# Recognition of an acyl carrier protein by a nanobody

The target was an acyl carrier protein from Prevotellaceae, one of the small proteins that hold growing acyl chains during biosynthesis.

Target sequence: MSRQQEIAQIVLEILEEPISEKSINEIINSQNITDMGMTSLNMVMFIVELENKYDCKIDITGLCTKDMHTVAGWCKLIDKVITK

Starting nanobody, numbered sequentially rather than by an antibody scheme: QVQLVESGGGVVQPGRSLRLSCAASGSTSSIRKVGWYRQAPGKQRELVASILIRFGYINYADSVKGRFTISRDNSKNTMYLQMNSLKPEDTAVYYCYARAIIPDDSGDTVARDYWGQGTQVTVSS

The two are predicted to dock like this:
């Protein structure tokens, strides 16, 4: 499973609203996953799960909010943290 | 497929307690989120409580915090909602809910929502 698919599956698990038929590919292609029912609490859980999965610490201060809206943006952030 | 069966609803006086149960059967290993929703007449269905199974996070609606407790028994594929200090505004049909994450026919992975048939809770003096 690619990093984008892994991140998208975590999003799919934590989204608040009942969402039958939503797929990993729809999450990967979304321009704004925060509009899909990501509350502030869900976002914190998402970050903690990413930190656990990739054994890293994520500092969101100074991040572009646009990057936090997409799976690709989170992949880019994770790649920077891991490869440093 | 997942089947969800609720039990434990009834008519009680304000201030009393009820415990709802939800038994899951079928392909339960794919379940990633469980919870309770409720719907009062003329109102939209609303979240009451949920558990993110992999993460262990529990979420409650503000209107029930401190009064209701959601829990699970993994060995029995059963979850519970303990409802204390019941109020007339808690009157609703309560639905058991599960989200499964499963492969579809195209090789993608999809969320699938499952609902019980509902159990009536009536809080009346």
């Amino acid at each position: 499973m690619s990093r984008q698919q892994e991140i998208a599956q975590i999003v799919l698990e934590i989204l608040e609203e009942p969402i039958s038929e939503k797929s990993i590919n729809e999450i990967i292609n979304s321009q704004n996953i925060t509009d899909m029912g990501m509350t502030s609490l869900n976002m914190v859980m998402f970050i903690v799960e990413l930190e656990n999965k990739y054994d890293c610490k994520i500092d969101i201060t100074g991040l572009c909010t646009k990057d936090m809206h997409t799976v690709a943006g989170w992949c880019k952030l994770i790649d920077k943290v891991i490869t440093k | 497929q997942v089947q969800l069966v609720e039990s434990g609803g009834g008519v009680v006086q304000p201030g009393r307690s009820l415990r709802l149960s939800c038994a899951a059967s079928g392909s339960t290993s794919s379940i990633r989120k469980v919870g309770w929703y409720r719907q009062a007449p003329g109102k939209q269905r609303e979240l009451v409580a949920s558990i993110l199974i992999r993460f262990g996070y529990i979420n409650y609606a503000d209107s029930v915090k401190g009064r209701f407790t959601i829990s699970r028994d993994n060995s029995k594929n059963t979850m519970y909602l303990q409802m204390n200090s019941l109020k007339p505004e808690d009157t609703a049909v309560y639905y058991c809910y599960a989200r499964a994450i499963i492969p579809d026919d195209s090789g993608d992975t999809v969320a699938r929502d499952y609902w019980g048939q509902g159990t009536q809770v009536t809080v009346s003096s």

The site on the target ran from a helix bearing Glu13 and Ile14, through the loop from Leu15 to Ser20, to a short strand from Glu21 to Ser23 and the following Ile24 and Asn25. It also included the helical residues Leu41, Met45 and Glu49. Every structure, and every judgment of whether an edit helped binding, came from computation rather than measurement.

## R99V and D108E

The first design combined R99V and D108E in CDR3, and predicted binding was improved. The binder's Arg99 had hydrogen-bonded to the target backbone at Leu12, Leu15 and Glu17, whereas valine made no lasting contact. Glu108 kept the aspartate's hydrogen bonds to target Ser23 and Asn25 and now also lay against Ser23. Its longer reach may have helped, although neither edit was tested alone. Both were carried forward.

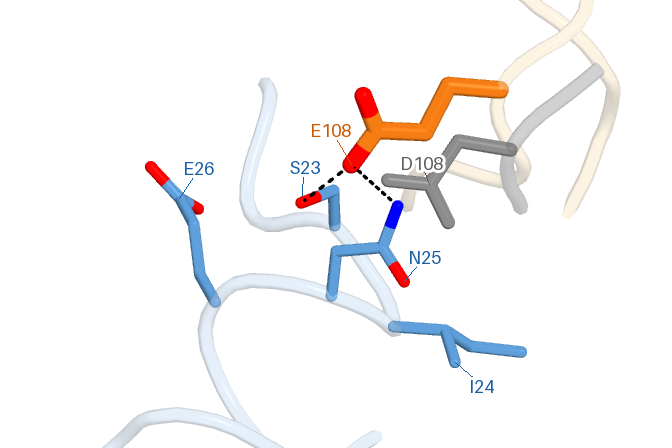
D108E beside target Ser23, Ile24, Asn25 and Glu26, with the old side chain gray, the new one orange and target residues blue. Each close-up shows one of several predicted models, with close polar atoms joined by dashes; a bond that most other predictions lack is treated as absent in the text.

## R32L and L52Y

With R32L in CDR1 and L52Y in CDR2, the nanobody scored far below the best design so far. Its Arg32 had formed a salt bridge with target Glu13, and its Leu52 had rested against target Ile14 and Glu16. The variant could not be placed reliably, so lost charge pairing and crowding by tyrosine were only possible explanations.

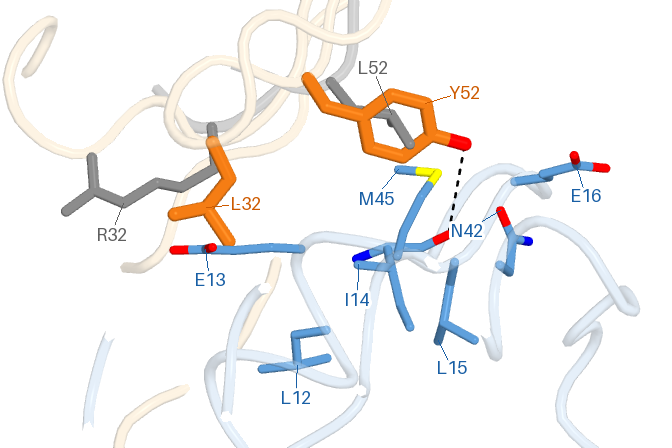
R32L and L52Y near target Glu13, Ile14, Glu16 and Met45.

## A111G

The CDR3 edit A111G was predicted to destabilize the complex. Glycine preserved the backbone hydrogen bonds to target Glu21 and Lys22 but lost alanine's contact with target Ile19. Removing the methyl group probably cost nonpolar packing and loosened the loop.

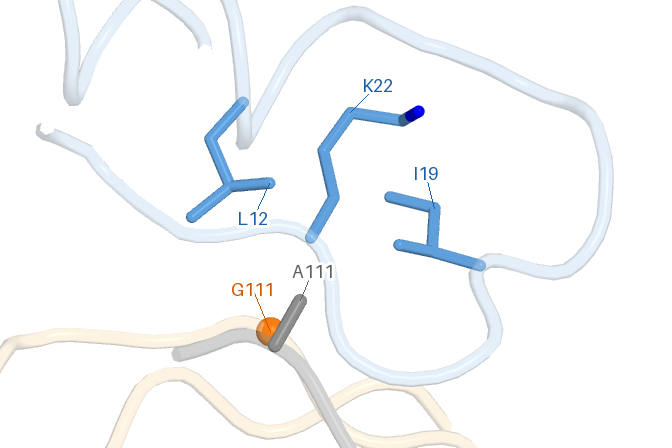
A111G beside target Leu12, Ile19 and Lys22.

## T109I

After T109I, also in CDR3, predicted binding was essentially unchanged. Both threonine and isoleucine lay against target Ile24 and shared a backbone hydrogen bond with it. These similarly branched side chains appeared interchangeable, and threonine was retained.

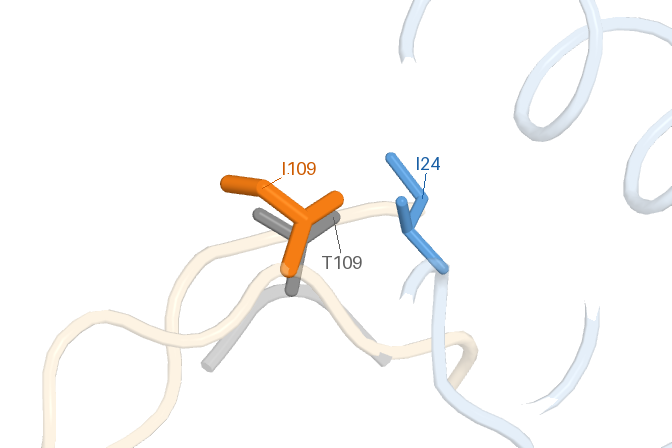
T109I beside target Ile24.

## K33F and R112N

Pairing K33F in CDR1 with R112N in CDR3 was strongly disfavored by the calculation. The binder's Lys33 had donated hydrogen bonds to the backbone of target Leu12 and Leu15, and its Arg112 had made a salt bridge with target Glu21. No dependable binding geometry emerged. Both edits removed positive charge facing an acidic surface, a plausible cost that could not be divided between them.

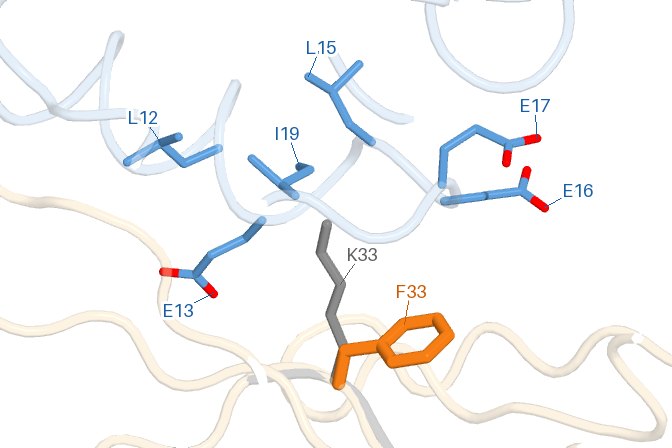
K33F, laid onto the earlier design's pose, near target Leu12, Glu13, Leu15 and Glu16.

## T109I and A111G

Together, T109I and A111G reduced predicted binding. The backbone bonds to target Glu21, Lys22 and Ile24 survived, but binder position 111 again lost touch with target Ile19. Given the single edits, glycine was the likely cause, and isoleucine did not compensate.

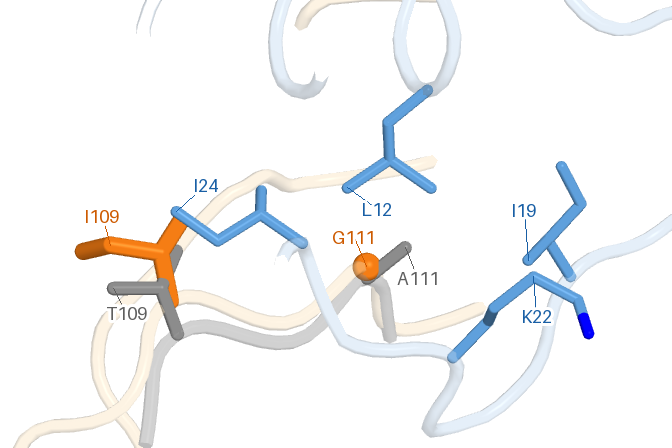
T109I and A111G beside target Leu12, Ile19, Lys22 and Ile24.

## Y57V and N59K

The CDR2 edits Y57V and N59K gave a design that was less likely to bind, by the model. The binder's Tyr57 had covered target Leu41 and Met45, while valine reached only Met45. Lys59 replaced asparagine's hydrogen bond to target Glu16 with a salt bridge, and the binder's Leu52 lost contact with target Ile14 and Glu16. The new charge pair apparently did not repay the lost packing.

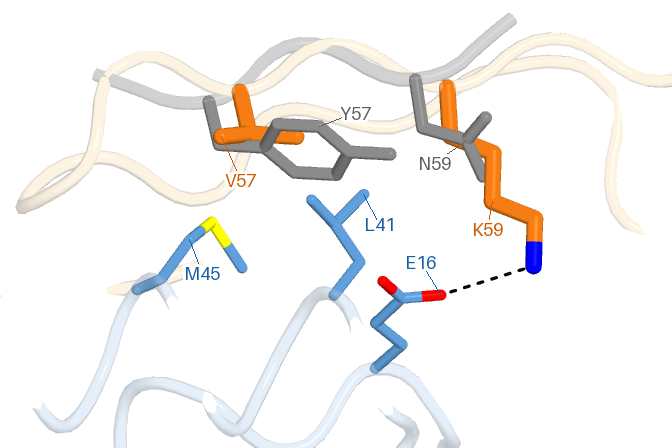
Y57V and N59K near target Glu16, Leu41 and Met45.

## L52V and D113N

A design bearing L52V in CDR2 and D113N in CDR3 scored far below the best design so far. The binder's Leu52 had contacted target Ile14 and Glu16, while its Asp113 only grazed target Pro18, Ile19 and Ser20. The variant's position was too uncertain to show whether the shorter side chain or the lost charge mattered more.

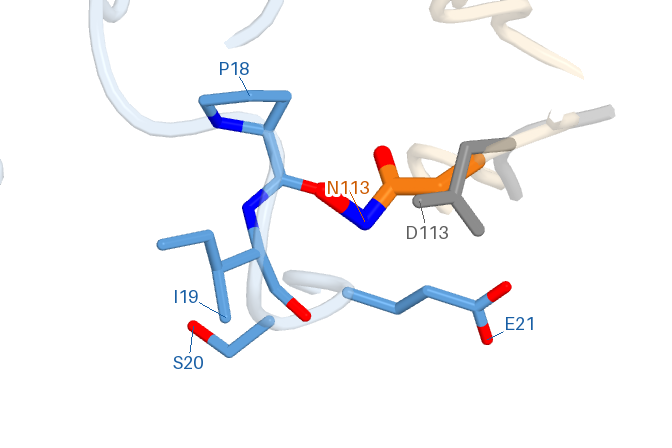
D113N beside target Pro18, Ile19, Ser20 and Glu21.

## V110W and A111G

The neighboring CDR3 edits V110W and A111G were predicted to stabilize the complex. Valine had touched target Glu21 and Ser23, and tryptophan extended across Lys22 as well. Gly111 kept only the backbone bond to Lys22. Elsewhere, the binder's Val99 reached target Ile19, and its Asp113 gained contact with Pro18 and a hydrogen bond to the Ser20 backbone.

Because A111G alone had been disfavored, the gain probably came from the broad tryptophan ring, either by itself or with glycine allowing the loop to adjust. Both edits were carried forward.

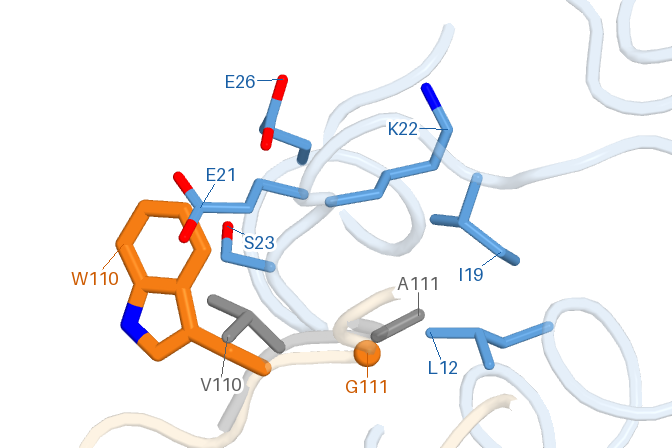
V110W and A111G near target Ile19, Glu21, Lys22 and Ser23.

## R54P

Predicted binding fell sharply with R54P in CDR2. The arginine had lain against target Ile10 and formed salt bridges with target Glu13 and Glu49, despite the like charge of target Lys53 nearby. The variant had no well-defined placement. Proline could supply neither bridge, and its rigid backbone may also have distorted the loop.

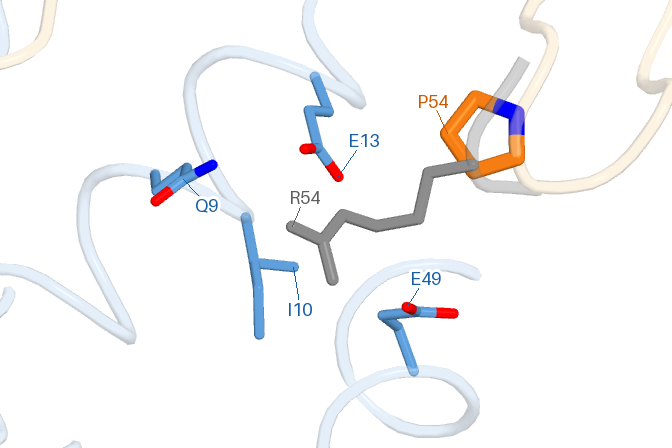
R54P near target Gln9, Ile10, Glu13 and Glu49.

## E108S and T109Y

The calculation strongly disfavored E108S combined with T109Y in CDR3. The binder's Glu108 had hydrogen-bonded to target Ser23 and Asn25, and its Thr109 had paired with the backbone of target Ile24. With no trustworthy model of the complex, either serine's short reach or tyrosine's bulk could have been responsible.

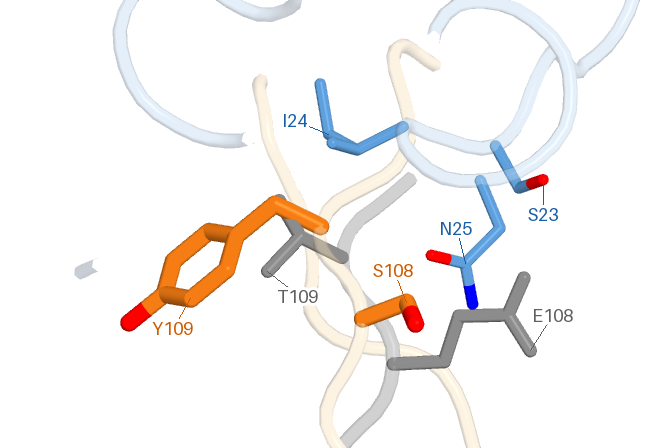
E108S and T109Y, laid onto the earlier design's pose, beside target Ser23, Ile24 and Asn25.

## V99R

Restoring the original CDR3 arginine through V99R improved predicted binding. Valine had touched only target Ile19. Arginine kept that contact, added Leu15, and hydrogen-bonded to the target backbone at Leu12, Glu13, Leu15 and Glu17. Its guanidinium group probably suited the carbonyl oxygens exposed where the helix ended.

The edit was carried forward. It also suggested that the first design had gained from D108E in spite of R99V, although the surrounding sequence had since changed.

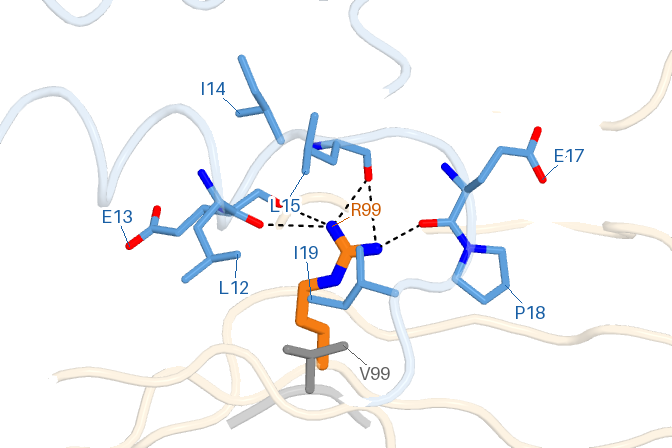
V99R among target Leu12, Glu13, Leu15, Glu17 and Ile19.

## D113N

On its own, D113N made the nanobody much less likely to bind, by the model. The aspartate had nestled against target Pro18, Ile19 and Ser20, hydrogen-bonding to the backbone of the latter two. Asparagine kept the Ile19 bond and gained one to target Glu21, but lost the packing and the bonds to Ser20. A carboxylate probably matched the loop's backbone NH groups better than a neutral amide did, which may also have contributed to the earlier result with L52V.

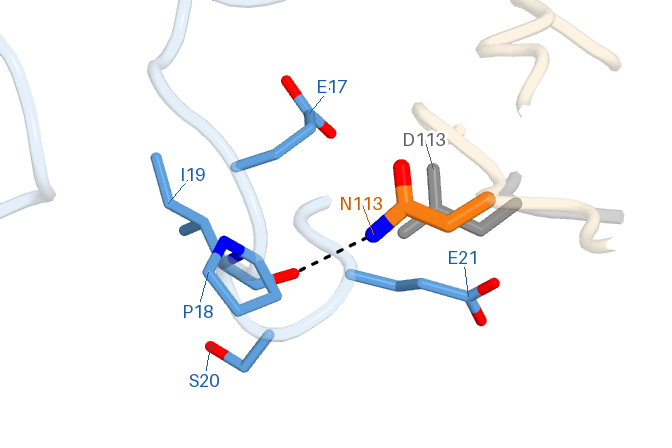
D113N beside target Glu17, Pro18, Ile19, Ser20 and Glu21.

## W110V and G111L

Introducing W110V and G111L was predicted to destabilize the complex severely. The binder's Trp110 had covered target Glu21 through Ser23, with Gly111 bonded to the Lys22 backbone. No convincing arrangement was found for the variant. Since Val110 had been accommodated in earlier designs, crowding by Leu111 was a reasonable suspect, compounded by loss of the ring.

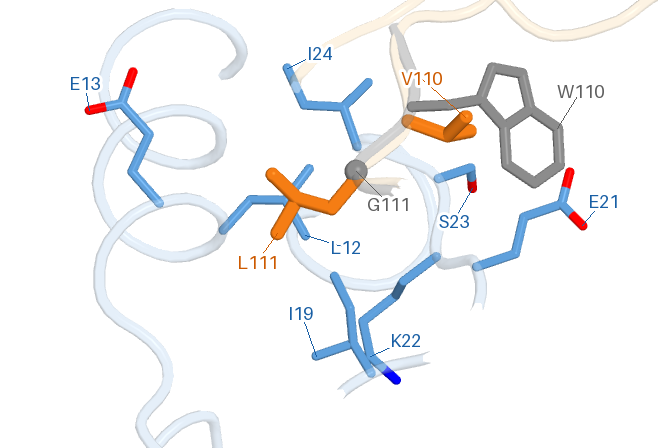
W110V and G111L, laid onto the earlier design's pose, near target Ile19, Glu21, Lys22 and Ser23.

## I101L and D113E

The CDR3 pair I101L and D113E scored below the best design so far. Leucine preserved isoleucine's contacts with target Gln9, Leu12 and Glu13. Glutamate kept the bond to target Ile19 but lost contact with Ser20, and the binder's Arg99 lost its bond to target Leu12. These losses suggested that the longer acid fitted the loop less well, though a cost from leucine was not excluded.

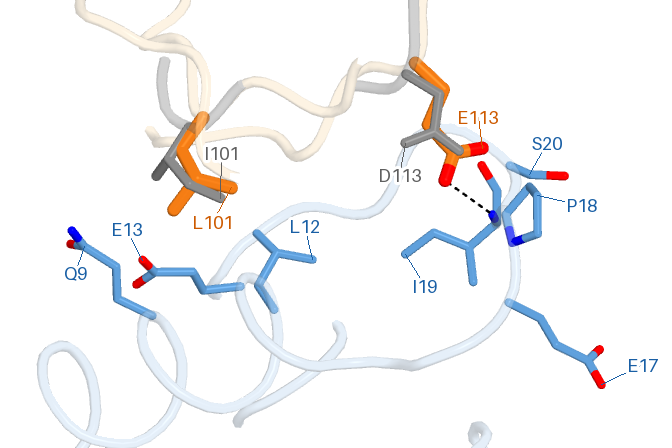
I101L and D113E near target Gln9, Leu12, Glu13, Ile19 and Ser20.

## R99I and T109Y

With R99I and T109Y, predicted binding was greatly reduced. Isoleucine lost arginine's hydrogen bonds and merely brushed target Glu17 and Pro18. Tyr109 kept threonine's interactions with target Ile24 and also reached Met1, while the binder's Leu52, Asn59 and Asp113 each lost an interaction. Losing arginine probably mattered, but tyrosine had appeared in another strongly disfavored design and may have contributed.

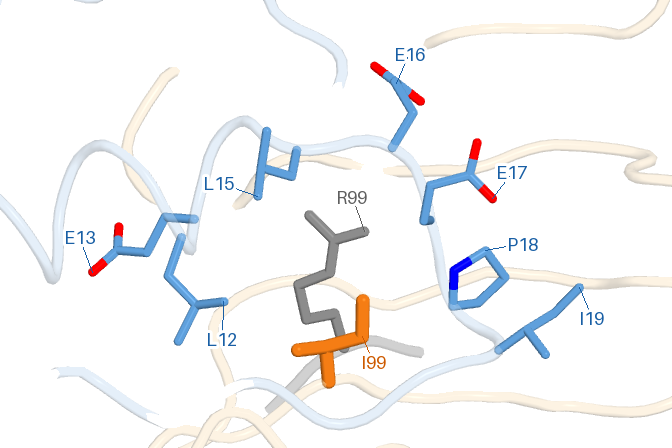
R99I near target Leu12, Glu13, Leu15, Glu17 and Pro18.

## What the target wanted from a binder

The overall best design was the one produced by V99R. It differed from the start by D108E, V110W and A111G and scored far above it, although its predicted interface carried only moderate confidence.

Final sequence: QVQLVESGGGVVQPGRSLRLSCAASGSTSSIRKVGWYRQAPGKQRELVASILIRFGYINYADSVKGRFTISRDNSKNTMYLQMNSLKPEDTAVYYCYARAIIPDDSGETWGRDYWGQGTQVTVSS

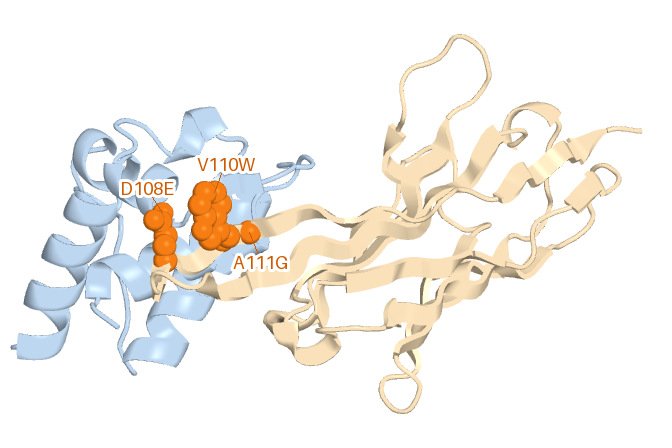
The final complex, with the target pale blue, the binder pale orange and side chains that differ from the start shown as orange spheres.

The predictions favored a binder whose side chains satisfied the target's exposed backbone. The clearest cases were binder Arg99, facing the carbonyls from target Leu12 to Glu17, and binder Asp113, fitted to target Ile19 and Ser20. Along the target strand, they favored glutamate at binder position 108, threonine or isoleucine at 109, a broad aromatic ring at 110 and a small residue at 111, where glycine was favored only alongside tryptophan.

Positive charge also appeared useful, with binder Arg32 and Arg54 facing target Glu13, Lys33 facing the target loop, and Arg112 facing target Glu21. Binder Leu52, Phe55 and Tyr57 covered the nonpolar patch of target Ile14, Leu41 and Met45. Phe55 was never varied, and apart from Arg54 the others were changed only in paired edits.

The predictions argued most directly against proline at binder position 54 and asparagine at 113. Less directly, they disfavored removing the other positive charges, shrinking the side chains over the nonpolar patch, lengthening the acid at 113, and placing tyrosine at 109 or leucine at 111.